# A nanobody against a Streptomyces I36 protein

The starting design is a nanobody that sits with its CDR3 loop along the strands and loops of its target, a peptidase inhibitor family I36 protein from Streptomyces, while CDR1 and CDR2 meet a short helix.

Target sequence: MRKHTARAMLIAGAMTLTTLATATPSQAAPGCAANAVCLWTKANGGGQLYTWKGGYVDLPSQFTDHVGSFRANRSAGFIDWKGGTKACRTVRAGDYADNYQKSFGKLIDAVGDKC

Starting nanobody: EVQLVESGGGLVQPGGSLRLSCAASGFTFSDAFMSWVRQAPGKGLEWVATINYDGSDKDYVDSVKGRFTISRDNAKKSLYLQMNSLRAEDTAVYYCAAEPLDGPISPLGFGYRGQGTLVTVSS

Folding the sequences together gives this model.
Amino acid sequence: MRKHTARAMLIAGAMTLTTLATATPSQAAPGCAANAVCLWTKANGGGQLYTWKGGYVDLPSQFTDHVGSFRANRSAGFIDWKGGTKACRTVRAGDYADNYQKSFGKLIDAVGDKC
Amino acid sequence: EVQLVESGGGLVQPGGSLRLSCAASGFTFSDAFMSWVRQAPGKGLEWVATINYDGSDKDYVDSVKGRFTISRDNAKKSLYLQMNSLRAEDTAVYYCAAEPLDGPISPLGFGYRGQGTLVTVSS
């Protein structure tokens, strides 16, 4: 049996140095269109938005290594290319992260339909 | 079954050092982002440090930079946190967290989390 599902909690509210434990989220991430994956350059749906609707796409340069949050309304693969070698993070419909820049969000180069 | 088991916590005086360990099983360790997060008494979770799957990229919260070092040994499926120059503010339960490439995502992007190990920094 699975022992634990790790949970990191988004926190709404004020910005302080003591809130470096992820996000005092000032607000929930904006909505995302059905059957799309939305990627933002900053945490909590901040900064620039890229709406991906399918197919393989190399992300625009401002998003490579700079995905700070996302919301997935369909499945996808988030892809990190490293010298022709692919690491692919499986993303499922319903997945989201309000503070993704401290994990795979800092590596993403491309998005595809699946890993 | 996924297990993350932290160890190495304890009571230490300010200025002291501790080395935390996390033994991982039940997933492909070398395909996972690994992090340390902590929870001070009465506070929420705070991200402390992250290391990518091959160890080539490390990042830290500003309050621990220069004092803490994250590392991993993929052959031993182990994650470490070397904590030097400890301060009272570092008192917390420290959790090992994992985001495997094919595992769950949480709102903070960490995936799985262990039971934690208590670090108390006090005179």

Numbering runs sequentially along each chain, without an antibody scheme. The binder's CDR3 gathers around target Arg89, its Phe33 rests on the helix, and its CDR2 aspartates pair with target Lys82 and Lys106. All structures and outcomes here are computed, and none rests on a binding experiment. Each variant is made from the best design so far, called the baseline, and compared with it.

## The end of CDR3

The first edit, Leu108 to Thr, replaces a side chain that grazes target Asn99. Predicted binding is about the same, so the baseline stands. The threonine finds no lasting partner, suggesting that the light contact contributes little in this design.

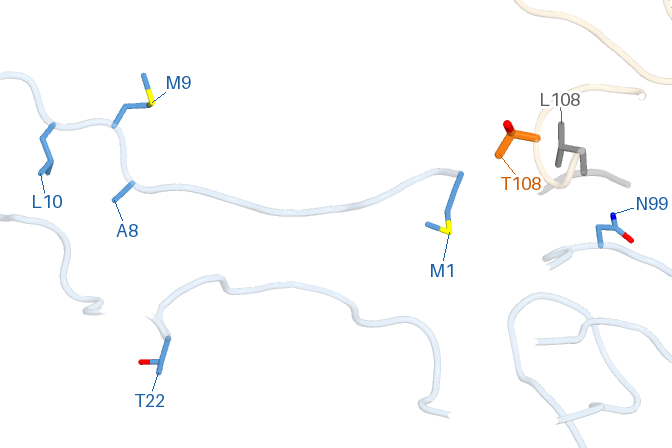
Leu108 to Thr near target Asn99, Met9 and Leu10, with the old side chain gray, the new one orange and target residues blue. The close-ups each come from a single predicted structure, whose polar contacts are dashed; the text goes by what most predictions agree on, which may be fewer bonds.

Gly111 to Tyr adds a ring at a position with no stable target contact. The model sees no real change, and glycine stays. The ring also fails to engage the target, and the contacts gained and lost elsewhere seem to matter little overall.

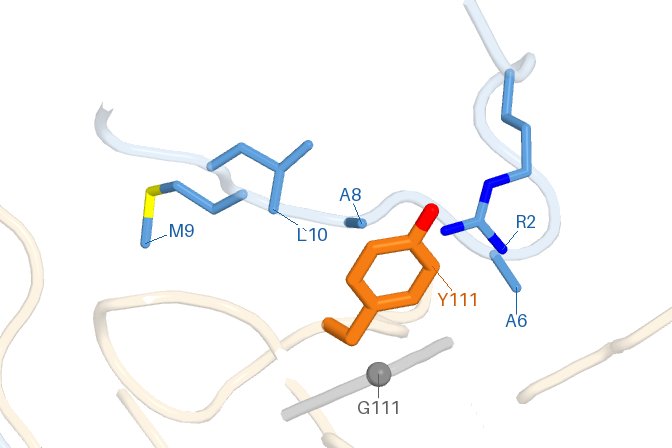
Gly111 to Tyr, with target Arg2, Ala6, Ala8, Met9 and Leu10.

## Acidic residues facing the target's positive charges

Glu99 to Tyr alters a residue that forms a salt bridge with target Arg89 and hydrogen bonds with target Tyr100 and Ser103. The variant is far less likely to bind, by the model, and is dropped. No reliable pose emerges, probably because a bulky, neutral ring cannot stand in for a carboxylate serving several partners.

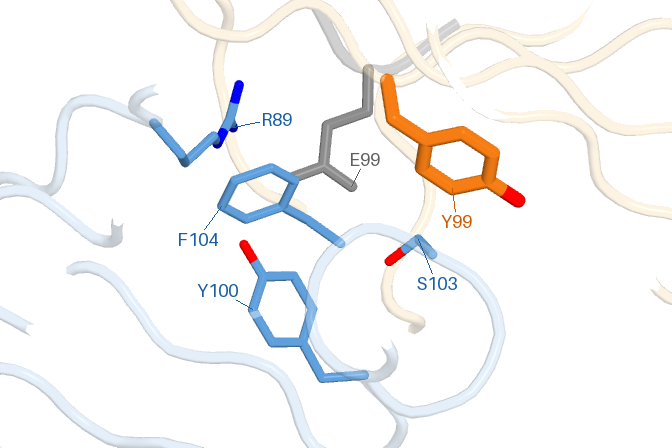
Glu99 to Tyr among target Arg89, Tyr100, Ser103 and Phe104.

Asp57 to Ile removes a salt bridge to target Lys106. Expected affinity holds level, and the baseline is unchanged. Isoleucine only brushes target Leu107, so the bridge appears dispensable, perhaps because binder Asp59 pairs with the same lysine.

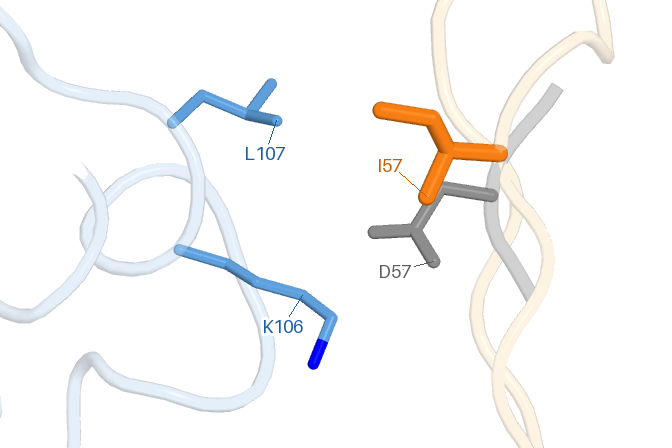
Asp57 to Ile beside target Lys106 and Leu107.

## The middle of CDR3

Ile105 to Leu reshapes a side chain lying against target Phe70, Arg89 and Asp95. This edit is expected to enhance affinity and enters the baseline. Leucine keeps those neighbors and also reaches target Tyr100, while binder Glu99 gains a hydrogen bond to the backbone of target Phe104. Moving the branch farther from the main chain probably improves the fit to this partly aromatic patch.

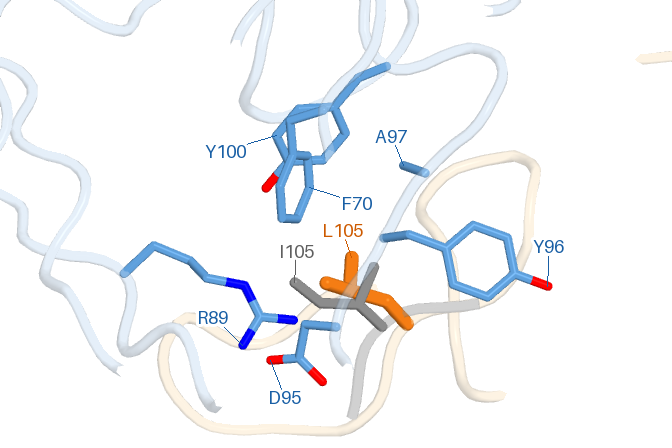
Ile105 to Leu, with target Phe70, Arg89, Asp95 and Tyr100.

Asp102 to His changes a residue that touches target Thr90 and forms a salt bridge with target Arg92. Predicted binding falls sharply, so aspartate remains. The model cannot place the variant with confidence, plausibly because histidine, larger and mostly neutral, is a poor replacement partner for arginine.

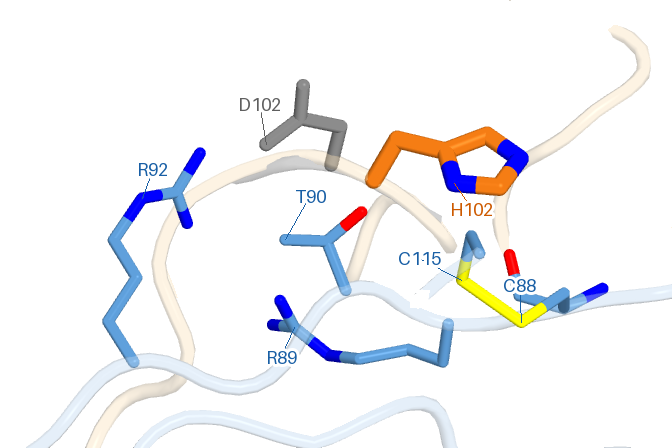
Asp102 to His, laid onto the earlier design's pose near target Arg89, Thr90 and Arg92.

## Against the target helix

Asp57 to Tyr puts a ring in place of the acid paired with target Lys106. The variant is about as likely to bind as the baseline, by the model, and is not adopted. Tyrosine lies against the lysine, so packing may substitute for charge pairing, though the isoleucine result suggests that this position simply asks little.

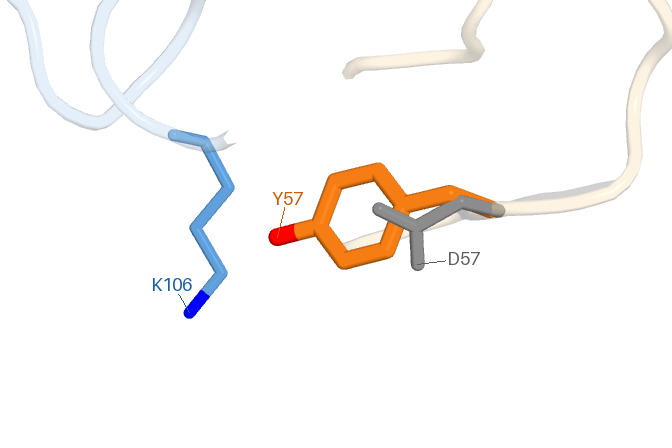
Asp57 to Tyr beside target Lys106, with the old binder laid onto the new pose.

Phe33 to Leu trims the CDR1 side chain that covers target Ser103, Phe104, Lys106 and Leu107. By the model, binding becomes more likely, and Leu33 is carried forward. Leucine keeps all of those partners except the lysine, which also loses its bridge to binder Asp57. Meanwhile binder Leu108 settles against target Asn99, and its backbone hydrogen bonds to target Ser103. The smaller side chain may let CDR3 seat more closely.

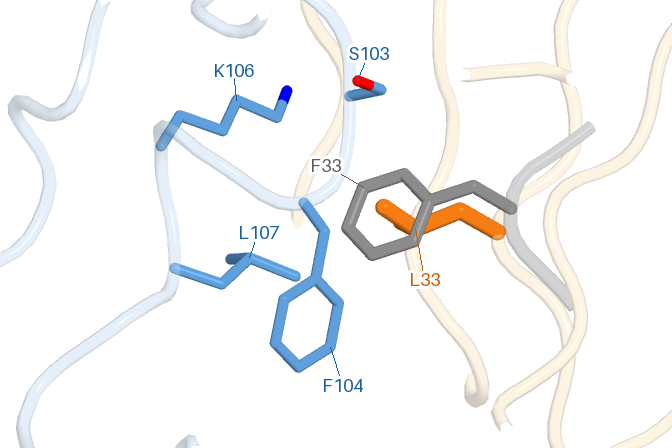
Phe33 to Leu against target Ser103, Phe104, Lys106 and Leu107.

## Around target Phe104 and Lys106

Leu101 to Trp enlarges a residue that nestles among target Cys88, Arg89 and Phe104 and pairs its backbone with that of target Thr90. The edit is expected to reduce affinity and is set aside. The backbone bond survives, but tryptophan trades leucine's packing partners for target Ala87, which suggests that the ring is too large for the niche.

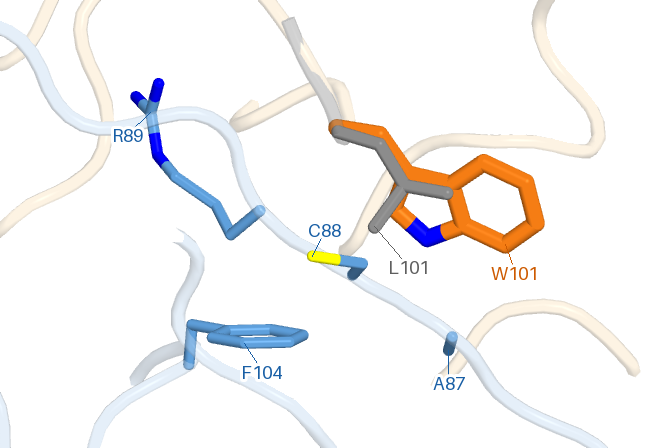
Leu101 to Trp, with target Ala87, Cys88, Arg89 and Phe104.

Asp59 to Lys reverses the charge of a residue that, in this baseline, only skims target Lys106. A large loss of predicted affinity follows, and Asp59 is retained. No dependable pose is found. Repulsion from target Lys102 and Lys106 is a likely cause, since charge can matter even where direct contact is slight.

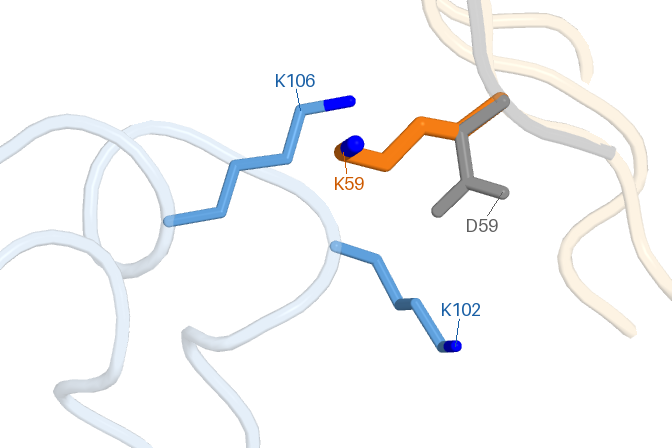
Asp59 to Lys, laid onto the earlier design's pose near target Lys102 and Lys106.

## CDR3 along target residues 96 to 99

Pro107 to Tyr replaces a residue that leans on target Asp98 and makes backbone-to-backbone hydrogen bonds with it and target Asn99. Modelled binding scarcely moves, so proline stays. The backbone bonds persist, tyrosine rests on target Asn99, and binder Asp59 regains its bridge to target Lys106. This position seems to work mainly through its backbone.

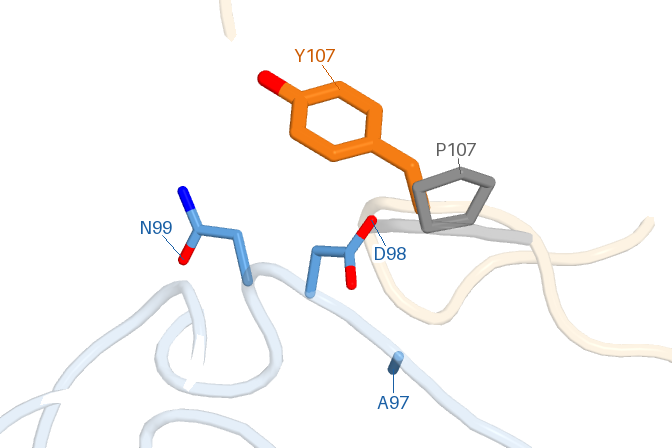
Pro107 to Tyr alongside target Ala97, Asp98 and Asn99.

Ser106 to Gly removes a side chain in faint contact with target Tyr96 and Ala97. The variant is more likely to bind, by the model, and becomes the baseline. Glycine has no steady partner, while binder Asp59 bridges to target Lys106 and binder Pro107 stops leaning on target Asp98. That same bridge brought no net gain in the previous variant, so the contacts do not explain the result; added backbone freedom is one possibility.

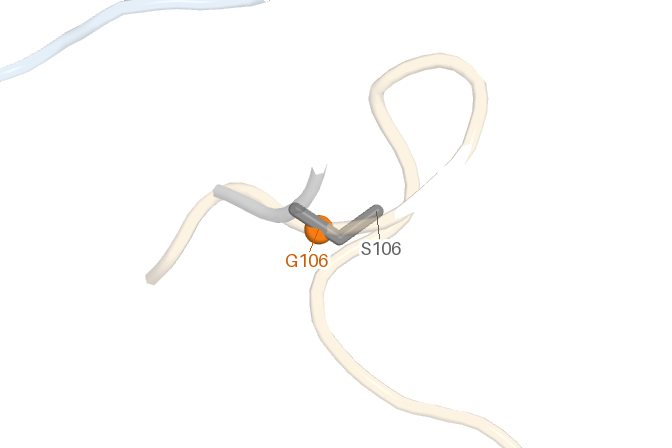
Ser106 to Gly, with no target residue near enough to be drawn.

## CDR1 and the flanks of CDR3

Leu33 to Pro changes the side chain resting on target Ser103, Phe104 and Leu107. Expected affinity declines, and leucine is kept. Proline reaches only target Phe104, and although CDR2 gains contacts, binder Asp102 loses its bridge to target Arg92. The short, rigid ring probably cannot cover the helix as leucine does.

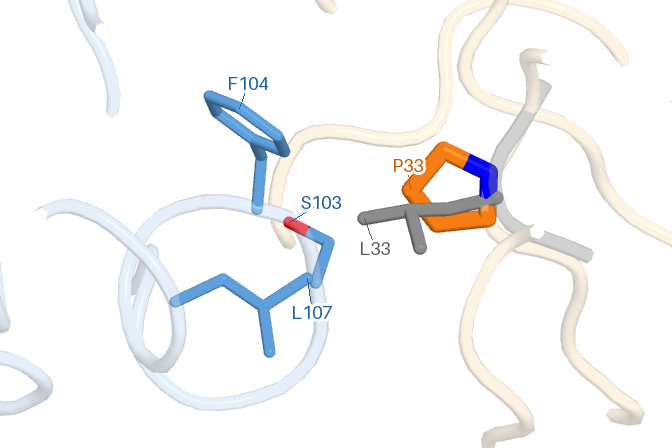
Leu33 to Pro facing target Ser103, Phe104 and Leu107.

Leu108 to Gln puts a polar residue where leucine now lies against target Asn99 and bonds through its backbone to target Ser103. The model makes binding much less likely, and the edit is discarded. Glutamine hydrogen bonds to target Asp98, the pose shifts, and binder Leu33 and Glu99 lose contacts. Since threonine was tolerated earlier, polarity alone is a doubtful explanation. The longer amide may pull the loop out of place, or the position may matter more now that it is engaged.

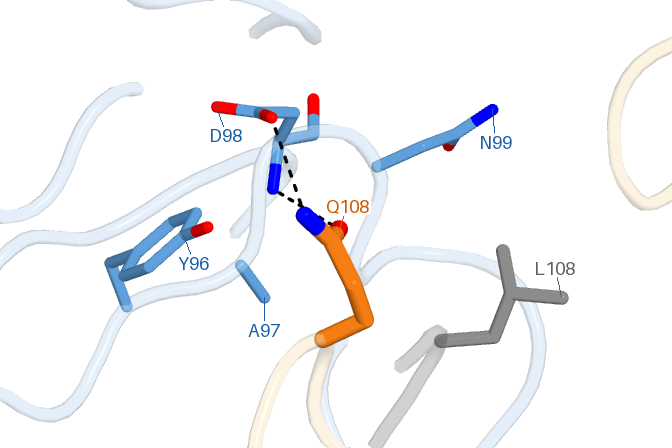
Leu108 to Gln near target Asp98 and Asn99, with the old binder laid onto the new pose.

Leu33 to Phe restores the original ring where leucine meets target Ser103, Phe104 and Leu107. This is expected to reduce affinity greatly, so the baseline holds. Phenylalanine touches the same residues, but the binder moves, perhaps to accommodate the extra bulk. The loss exceeds the earlier gain from the opposite edit, hinting that its cost depends on binder Gly106.

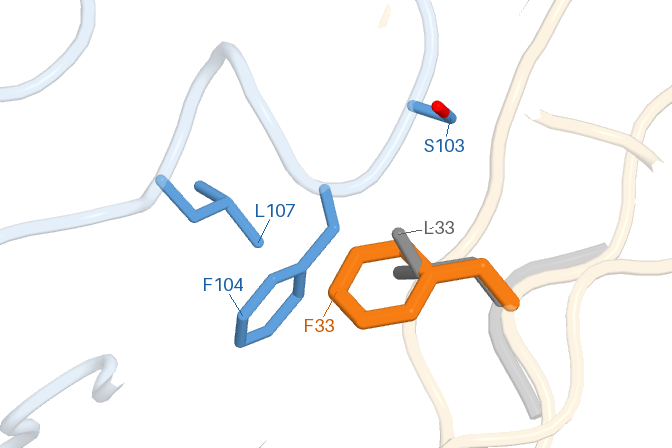
Leu33 to Phe against target Ser103, Phe104 and Leu107.

Pro100 to Gly replaces a residue in only glancing contact with target Arg89. Predicted binding drops steeply, and proline remains. The variant has no trustworthy pose. So slight a contact hardly explains this, and proline more likely holds the loop in shape between binder Glu99 and Leu101.

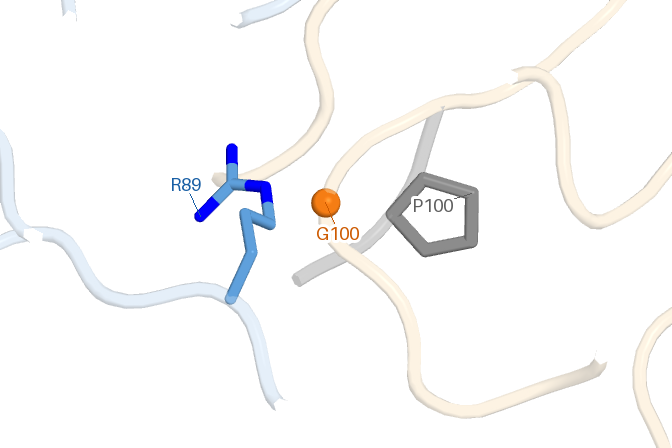
Pro100 to Gly beside target Arg89.

## The interface as a whole

The best design combines Ile105 to Leu, Phe33 to Leu and Ser106 to Gly. By the model, it is far more likely to bind than the start, and its interface is predicted with confidence.

Final nanobody: EVQLVESGGGLVQPGGSLRLSCAASGFTFSDALMSWVRQAPGKGLEWVATINYDGSDKDYVDSVKGRFTISRDNAKKSLYLQMNSLRAEDTAVYYCAAEPLDGPLGPLGFGYRGQGTLVTVSS

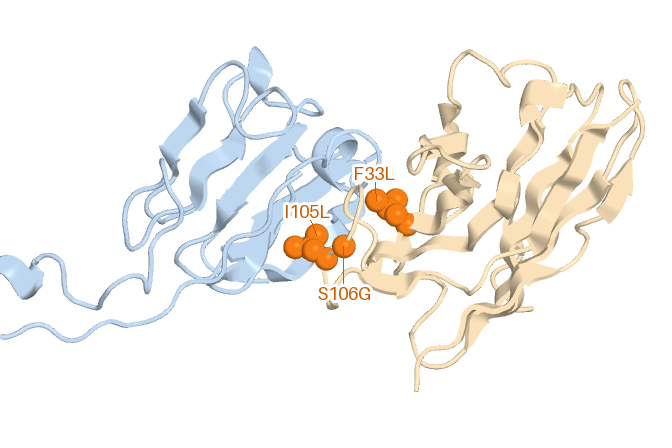
The final complex, with the target pale blue, the binder pale orange and the side chains that differ from the start as orange spheres.

The predictions favor acidic side chains facing this target's positive charges: binder Glu99 at target Arg89, binder Asp102 at target Arg92, and binder Asp59 at target Lys106. For packing, they favor leucine at binder position 33 against the helix, at 101 between target Arg89 and Phe104, at 105 beside target Phe70 and Tyr100, and at 108 against target Asn99. Loop shape also appears to count, with proline preferred at binder position 100 and glycine at 106, while positions 57, 107 and 111 tolerate the edits tried.

On the binder, the predictions argue against replacing the key acids with neutral or positive residues, putting large rings at 33 or 101, placing proline at 33 or glutamine at 108, and loosening the backbone at 100.